Target, an archaeal plasmid stabilization system protein: MFSVLIHPDVAKFLDKLSEEDRRRCVEALRRLKEDPFTPHPGADIKKLKGRDKTMYRLRVGDFRFEYFVEGNTVYVVEAFRRGRGYR

Starting design, a 65-residue minibinder: MSEVERANAEVEEIARRYEGAEFTRAVKERFGDRVRITPDGRVVFKYELDGDLELEVWLPLPERQ

In silico complex, binder last:
């Protein structure tokens, strides 16, 4: 079982969400404790390419969380919403 | 100011005054079980949602020289 730590910037992102969206995102982030490498129903995981450190992206509805794993700890370092397109 | 922002500011203030075991003691005295210090020295704060879900937030601190 893994520990999941989020950066304060990610916590701030979660604080700005509606209660429903925040709860859904927090539940998905907590599932990373069980398996941070394999997608779960309703929560897709993608391995990111082109990085010196292996990174992953968790997708929860309109929201994305990027993280890396060191030892038994998942470090969630960035959060953002899916936009309409590129800006 | 959010709970995480307040906790981070307080831990930073403690870090300016104390180091080593004194830092650990001061943080635990202030926050009790809301905070833990990992073996590698990170300060971790409990982030609670609606009283029944929680995540942990690591509080970034300047590296000591």
């Amino acid at each position: 079982m893994f520990s999941v730590l989020i950066h304060p910037d990610v916590a701030k992102f979660l604080d700005k969400l509606s209660e429903e969206d925040r709860r859904r995102c927090v539940e998905a982030l907590r599932r990373l404790k069980e398996d941070p490498f394999t997608p779960h129903p309703g929560a897709d995981i993608k391995k990111l390419k082109g990085r010196d450190k292996t990174m992953y992206r968790l997708r929860v509805g309109d929201f994305r969380f990027e993280y890396f794993v060191e030892g038994n700890t998942v470090y969630v370092v960035e959060a953002f919403r899916r936009g309409r397109g590129y800006r | 100011m959010s709970e995480v922002e307040r906790a981070n500011a307080e831990v930073e203030e403690i870090a300016r005054r104390y180091e080593g075991a004194e830092f650990t003691r001061a943080v635990k005295e202030r926050f009790g079980d809301r905070v833990r210090i990992t073996p590698d020295g990170r300060v971790v704060f409990k982030y609670e949602l609606d009283g029944d879900l929680e995540l942990e937030v690591w509080l970034p601190l300047p590296e000591r020289q």

The site combines a target strand carrying Leu5 and Ile6, nearby Tyr75, and a helical surface that includes Pro8, Ala11, Leu14 and Val26. The binder's third strand pairs with the backbone of target Ile6, while its second strand and first helix add side-chain contacts. Charged target residues, among them Lys12, Asp15, Arg22, Arg23 and Arg30, border this largely nonpolar patch.

All structures, and all judgments of whether binding rises, falls or holds, are computed rather than measured. Each candidate makes substitutions in the reference, the best binder so far.

## Glu54Asp

Binder Glu54, in the third strand, hydrogen-bonds through its backbone to target Arg30. Were the binder to take on Glu54Asp, the predicted result would be weaker binding, so the starting design remains the reference. No reliable pose emerges. Aspartate keeps the charge but suits strands less well, which may unsettle this segment.

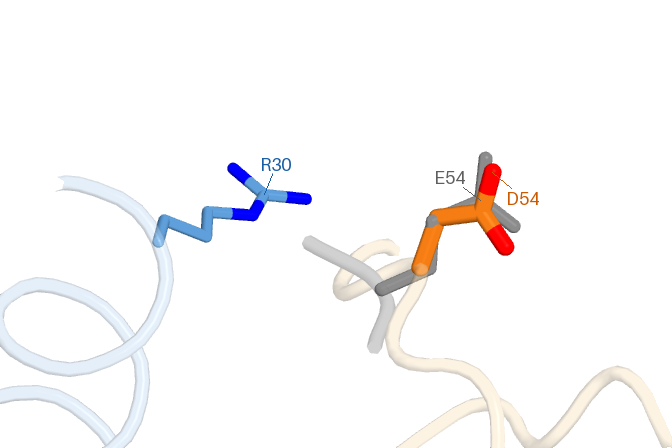
Glu54Asp beside target Arg30, with the old side chain gray, the new one orange and the target blue. Here and below, any dashes link polar atoms that lie close in one sampled model; the text counts only contacts that most of the models share.

## Arg42Leu

In the binder's second strand, Arg42 lies against target Tyr75 and hydrogen-bonds to it. From what the model says, Arg42Leu likely enhances binding, and it enters the reference. The leucine only grazes target Leu5 and Tyr75, so added contact does not explain the gain. A compact, uncharged side chain may be easier to accommodate beside this nonpolar patch.

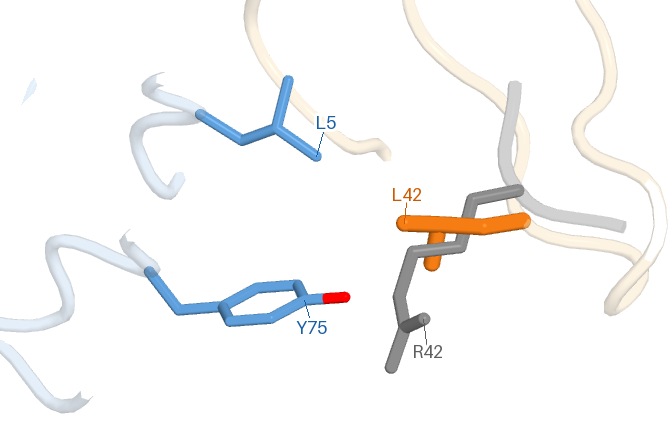
Arg42Leu with target Leu5 and Tyr75.

## Trp58Val

Binder Trp58, in the third strand, covers target Leu5, Ile6, His7, Tyr75 and Val76 and pairs with the Ile6 backbone. Once the Trp58Val variant is considered, binding is expected to fall far below that of the reference, so tryptophan stays. The binder cannot be placed with confidence. Valine suits strands but is probably too small to cover this surface.

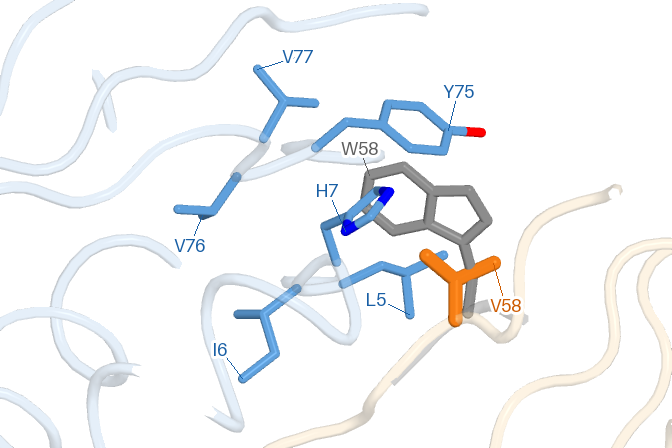
Trp58Val with target Leu5, Ile6, His7 and Tyr75.

## Asn8His

Asn8, in the binder's first helix, has no lasting contact with the target. With Asn8His, the predicted result would be an improvement in binding, and this candidate becomes the reference. The histidine brushes target Pro8. Its ring may offer the proline some extra surface, though so light a contact is an uncertain explanation.

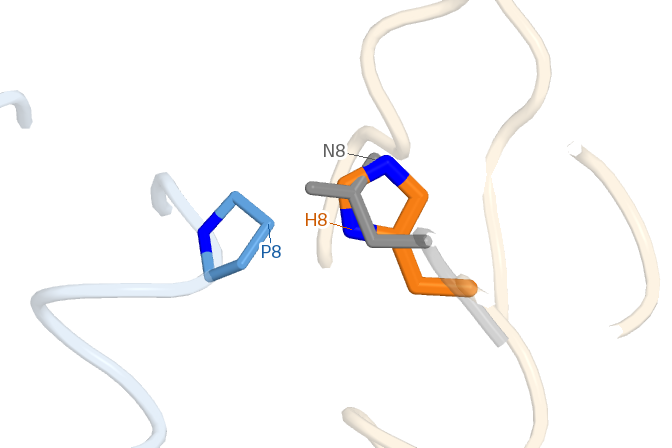
Asn8His with target Pro8.

## Pro60Phe

Binder Pro60, in the loop after the third strand, rests on target Pro8. The model suggests that Pro60Phe has little effect on binding, and the reference is unchanged. The phenylalanine finds no stable contact, while binder His8 settles against target Pro8, possibly making up for the loss.

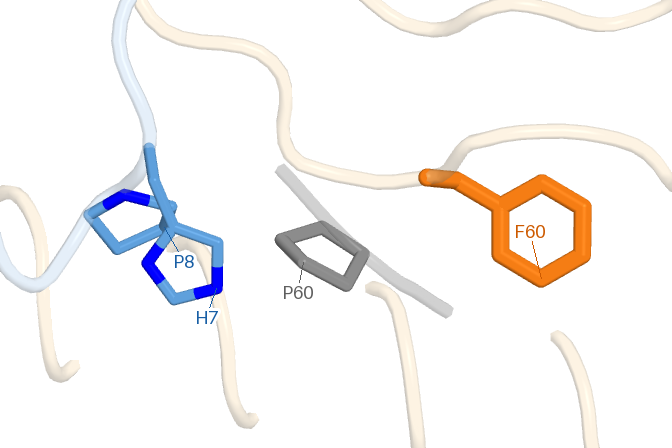
Pro60Phe with target His7 and Pro8.

## Leu55Asn

From the binder's third strand, Leu55 reaches target Ile6, Val26 and Arg30. With Leu55Asn, binding is expected to decrease relative to the reference, which keeps leucine. Asparagine only skims target Val26 and Arg30. Binder Tyr47, Leu53 and Glu54 also lose their respective contacts with target Asp15, Arg23 and Arg30. A polar amide probably fits this hydrophobic spot poorly and loosens its surroundings.

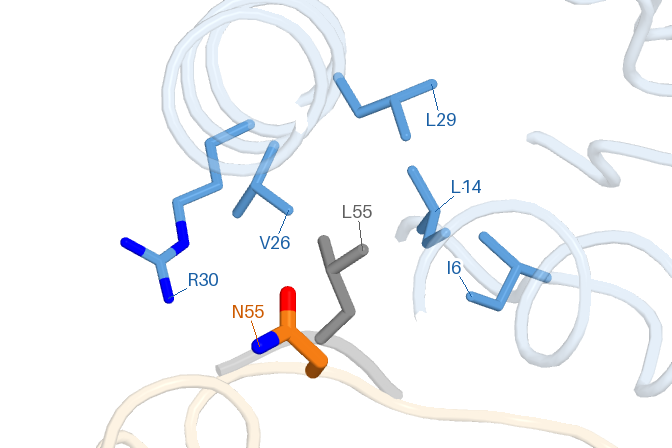
Leu55Asn with target Ile6, Leu14, Val26, Leu29 and Arg30.

## Glu29Lys, Tyr47Phe, Val57Ile and Trp58Tyr

Binder Glu29, in the second helix, has no steady target partner, while second-strand Tyr47 touches target Ala11 and hydrogen-bonds to Asp15. In the binder's third strand, Val57 meets target Ile6 and Pro8, and Trp58 covers the patch around target Leu5. Were the binder to take on all four substitutions, the prediction would be weaker binding, so none is kept.

Binder Lys29 and Phe47 make no lasting contact, Ile57 adds target Ala11, and Tyr58 keeps the tryptophan's contacts except target Val76. Losing the hydroxyl that bonded to target Asp15 may contribute, but the effects cannot be separated.

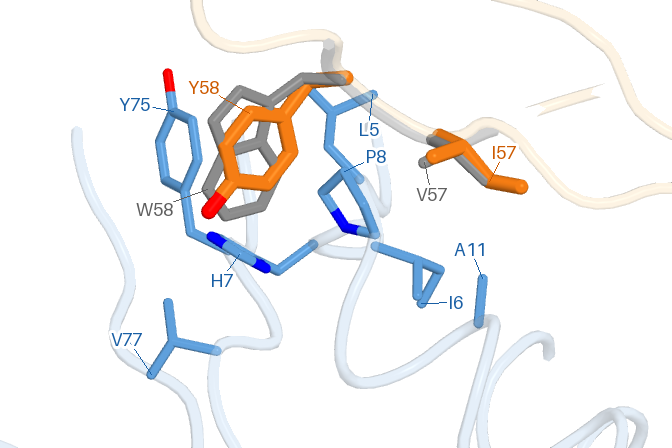
Trp58Tyr and Val57Ile with target Leu5, Ile6, His7, Pro8, Ala11 and Tyr75.

## Glu54Arg

This candidate reverses the charge of binder Glu54, whose backbone bonds to target Arg30. From what the model says, Glu54Arg likely leaves binding about the same, and it is not carried forward. The hydrogen bond persists. Together with the aspartate result, this suggests that backbone geometry matters more here than charge.

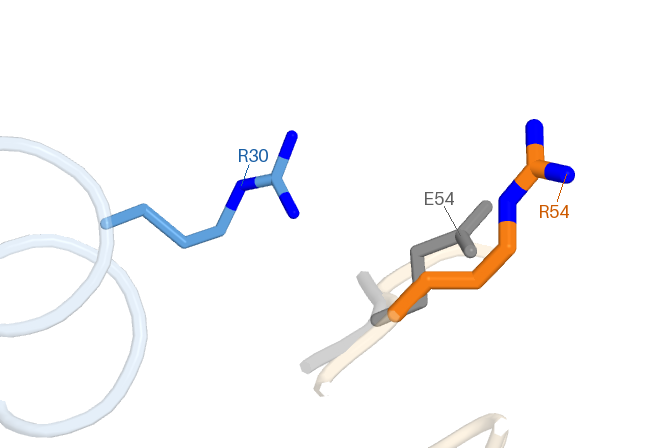
Glu54Arg with target Arg30.

## Tyr47His

Binder Tyr47 leans on target Ala11 and hydrogen-bonds to target Asp15. Once the Tyr47His variant is considered, binding is expected to increase, making it the new reference. Histidine keeps the bond to Asp15, and binder Val57 now contacts Ala11 in its place. The smaller polar ring may let the neighboring strand settle closer.

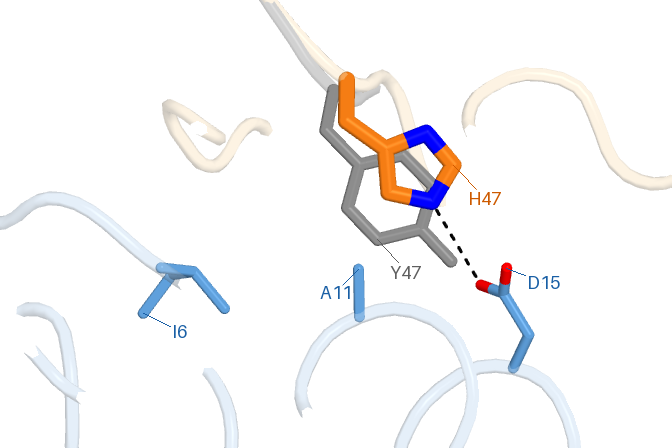
Tyr47His with target Ile6, Ala11 and Asp15.

## Phe23Leu

Phe23, in the binder's second helix, lies away from the target. Phe23Leu would bring essentially no change in predicted binding, so the reference stands. Leucine makes no target contact either, which probably explains the tolerance. Binder Leu42 slips off target Tyr75 at no apparent cost.

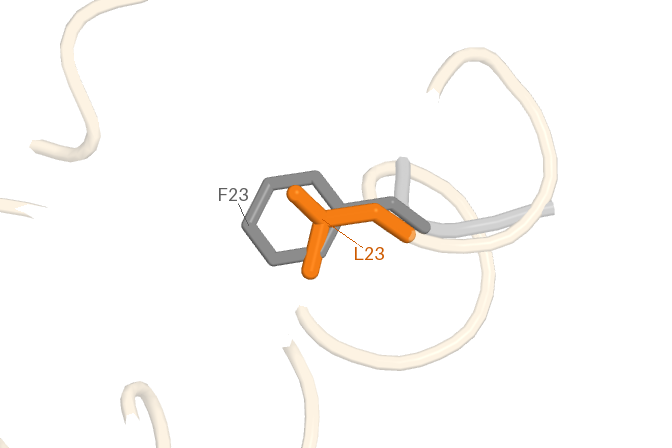
Phe23Leu, with no target residue near enough to draw.

## Asp52Trp

Binder Asp52, in the third strand, forms a salt bridge with target Arg23. According to the model, Asp52Trp likely diminishes binding, and aspartate is retained. Tryptophan lies against the arginine, and binder Leu42 loses its packing with target Tyr75. Contact with a large ring seems a poor exchange for the charge pair.

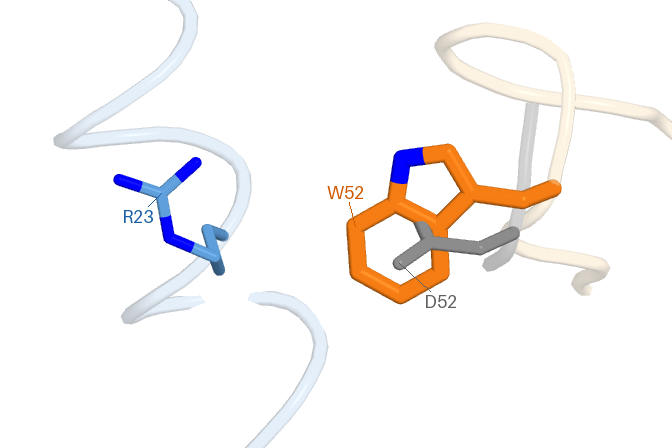
Asp52Trp with target Arg23.

## Val44Thr

Val44, in the binder's second strand, sits against target Leu5. With Val44Thr, binding is expected to drop below that of the reference, which keeps valine. Threonine has a similar shape and still touches Leu5, so the likely cost is placing a hydroxyl against a nonpolar side chain.

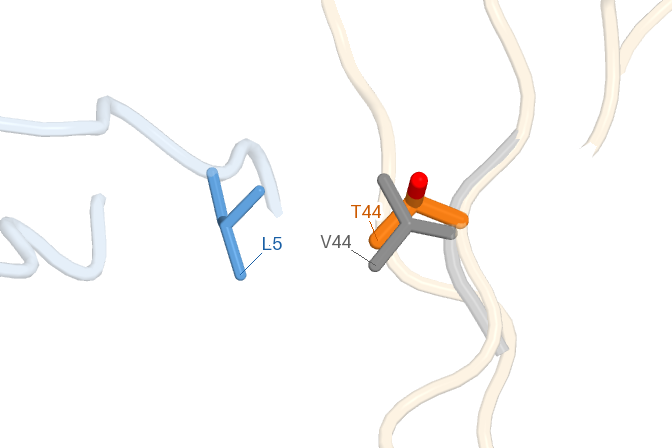
Val44Thr with target Leu5.

## Arg36Glu, Val44Ala, Asp52Gly and Leu59Ala

Binder Arg36, in the first strand, grazes target Ser3 and Leu5, and binder Leu59, in a loop, grazes target Pro8. Binder Val44 and Asp52 engage target Leu5 and Arg23, respectively. Were these substitutions made together, the predicted result would be a large loss of binding, and the set is dropped. No dependable pose is found. Reduced packing, a missing salt bridge and a flexible glycine in the strand could all contribute.

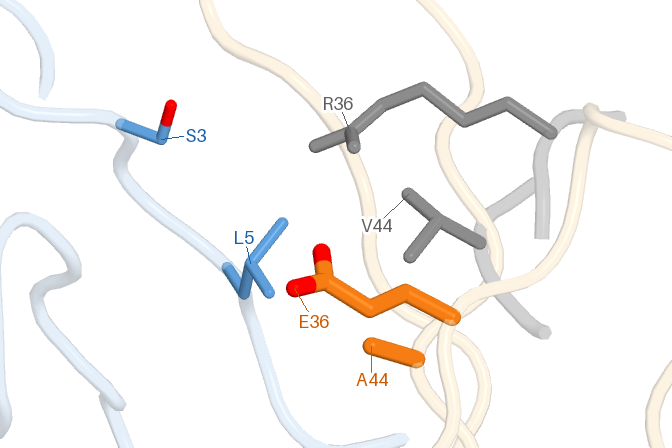
Val44Ala and Arg36Glu with target Ser3 and Leu5.

## His8Val, His47Asn, Leu55Phe and Glu56Val

In the reference, binder His8 brushes target Pro8, His47 bonds to target Asp15, Leu55 contacts target Ile6 and Val26, and third-strand Glu56 pairs with the backbone of target Ile6. From what the model says, this combination likely diminishes binding greatly, so it is not adopted. The binder's placement is uncertain. Phenylalanine might crowd the space that leucine fills, but no single substitution can be blamed.

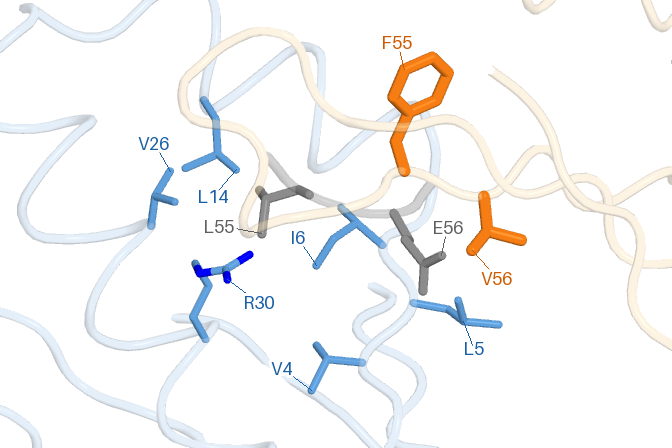
Leu55Phe and Glu56Val, laid onto the earlier design's pose, with target Leu5, Ile6, Leu14, Val26 and Arg30.

## Glu12Leu, Lys28Arg, Leu49Phe and Trp58Phe

Binder Glu12 and Lys28, in the first and second helices, have no steady target contacts. Second-strand Leu49 touches target Arg22, and binder Trp58 covers target Leu5, Ile6, His7 and Tyr75. Once this variant is considered, binding is expected to increase, and all four substitutions enter the reference.

Binder Phe49 spans target Ala11, Leu14, Arg22 and Val26, Phe58 preserves the tryptophan's contacts, and Leu12 and Arg28 stay out of contact. Binder Leu55 gains target Leu29 and Arg30. Meanwhile, binder His47 loses its bond to target Asp15, and Leu42 and Asp50 lose packing with target Tyr75 and Glu19, respectively. Fuller coverage of the helical surface by Phe49 is a plausible cause, though no candidate isolates it.

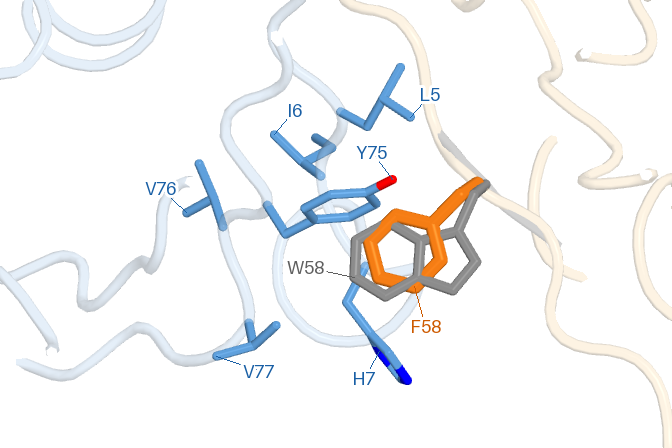
Trp58Phe with target Leu5, Ile6, His7 and Tyr75.

## Glu63Pro

Glu63, in the binder's C-terminal loop, has no stable target partner. Were the binder to take on Glu63Pro, predicted binding would be about the same, so glutamate stays. Proline is also out of contact, and this tail probably contributes little to the interface.

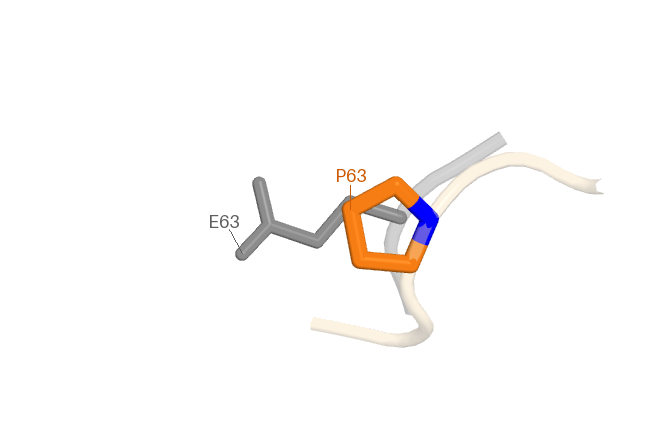
Glu63Pro, with no target residue near enough to draw.

## Leu42Thr, Leu53Ile, Glu54Phe and Phe58Tyr

Binder Leu42 skims target Leu5 and Tyr75. In the binder's third strand, Leu53 rests on target Arg23 and Val26, Glu54 bonds to target Arg30, and Phe58 covers the patch around target Leu5. The model indicates that these substitutions together likely weaken binding, and the reference is retained.

Binder Thr42 has no lasting contact and Ile53 loses target Arg23, while Phe54 and Tyr58 keep their predecessors' contacts. Binder His47 regains target Asp15, but Glu56 comes off target Leu5. Thinner packing may explain the decline, though its source cannot be assigned.

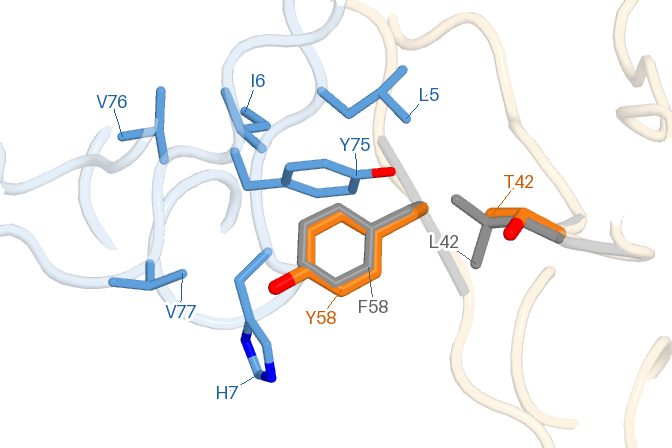
Phe58Tyr and Leu42Thr with target Leu5, Ile6, His7 and Tyr75.

## What the predictions favor

The best design carries Asn8His, Glu12Leu, Lys28Arg, Arg42Leu, Tyr47His, Leu49Phe and Trp58Phe. It is predicted to bind far better than the starting design, with a confidently modelled interface.

Final sequence: MSEVERAHAEVLEIARRYEGAEFTRAVRERFGDRVRITPDGLVVFKHEFDGDLELEVFLPLPERQ

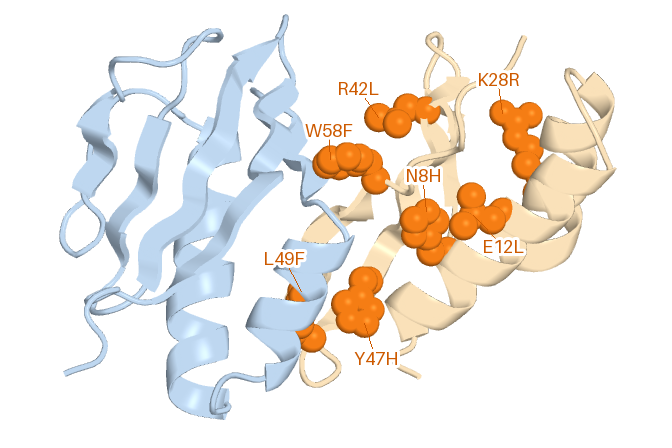
The final complex, with the target pale blue, the binder pale orange and side chains that differ from the start as orange spheres.

The predictions favor a binder strand that pairs with target Ile6 through positions 56 and 58, surrounded by hydrophobic side chains. That means an aromatic ring at 58 (tryptophan or phenylalanine, as tyrosine appears only in combinations predicted to be weaker), leucine at 55 against target Ile6 and Val26, and nonpolar valine at 44 against target Leu5. In the best design, binder Phe49, Leu53, Val57 and Val4 extend this packing across the target's helices.

At the rim, the predictions favor binder Asp52 opposite target Arg23, leucine over arginine at 42, and histidines at 8 and 47, although the bond to target Asp15 appears dispensable. Binder Glu5 and Asp50 form salt bridges with target Lys12 and Arg22, whose value is untested. The predictions argue against polar side chains at 44 or 55, a small one at 58, aspartate at 54, and trading the salt bridge at 52 for bulk.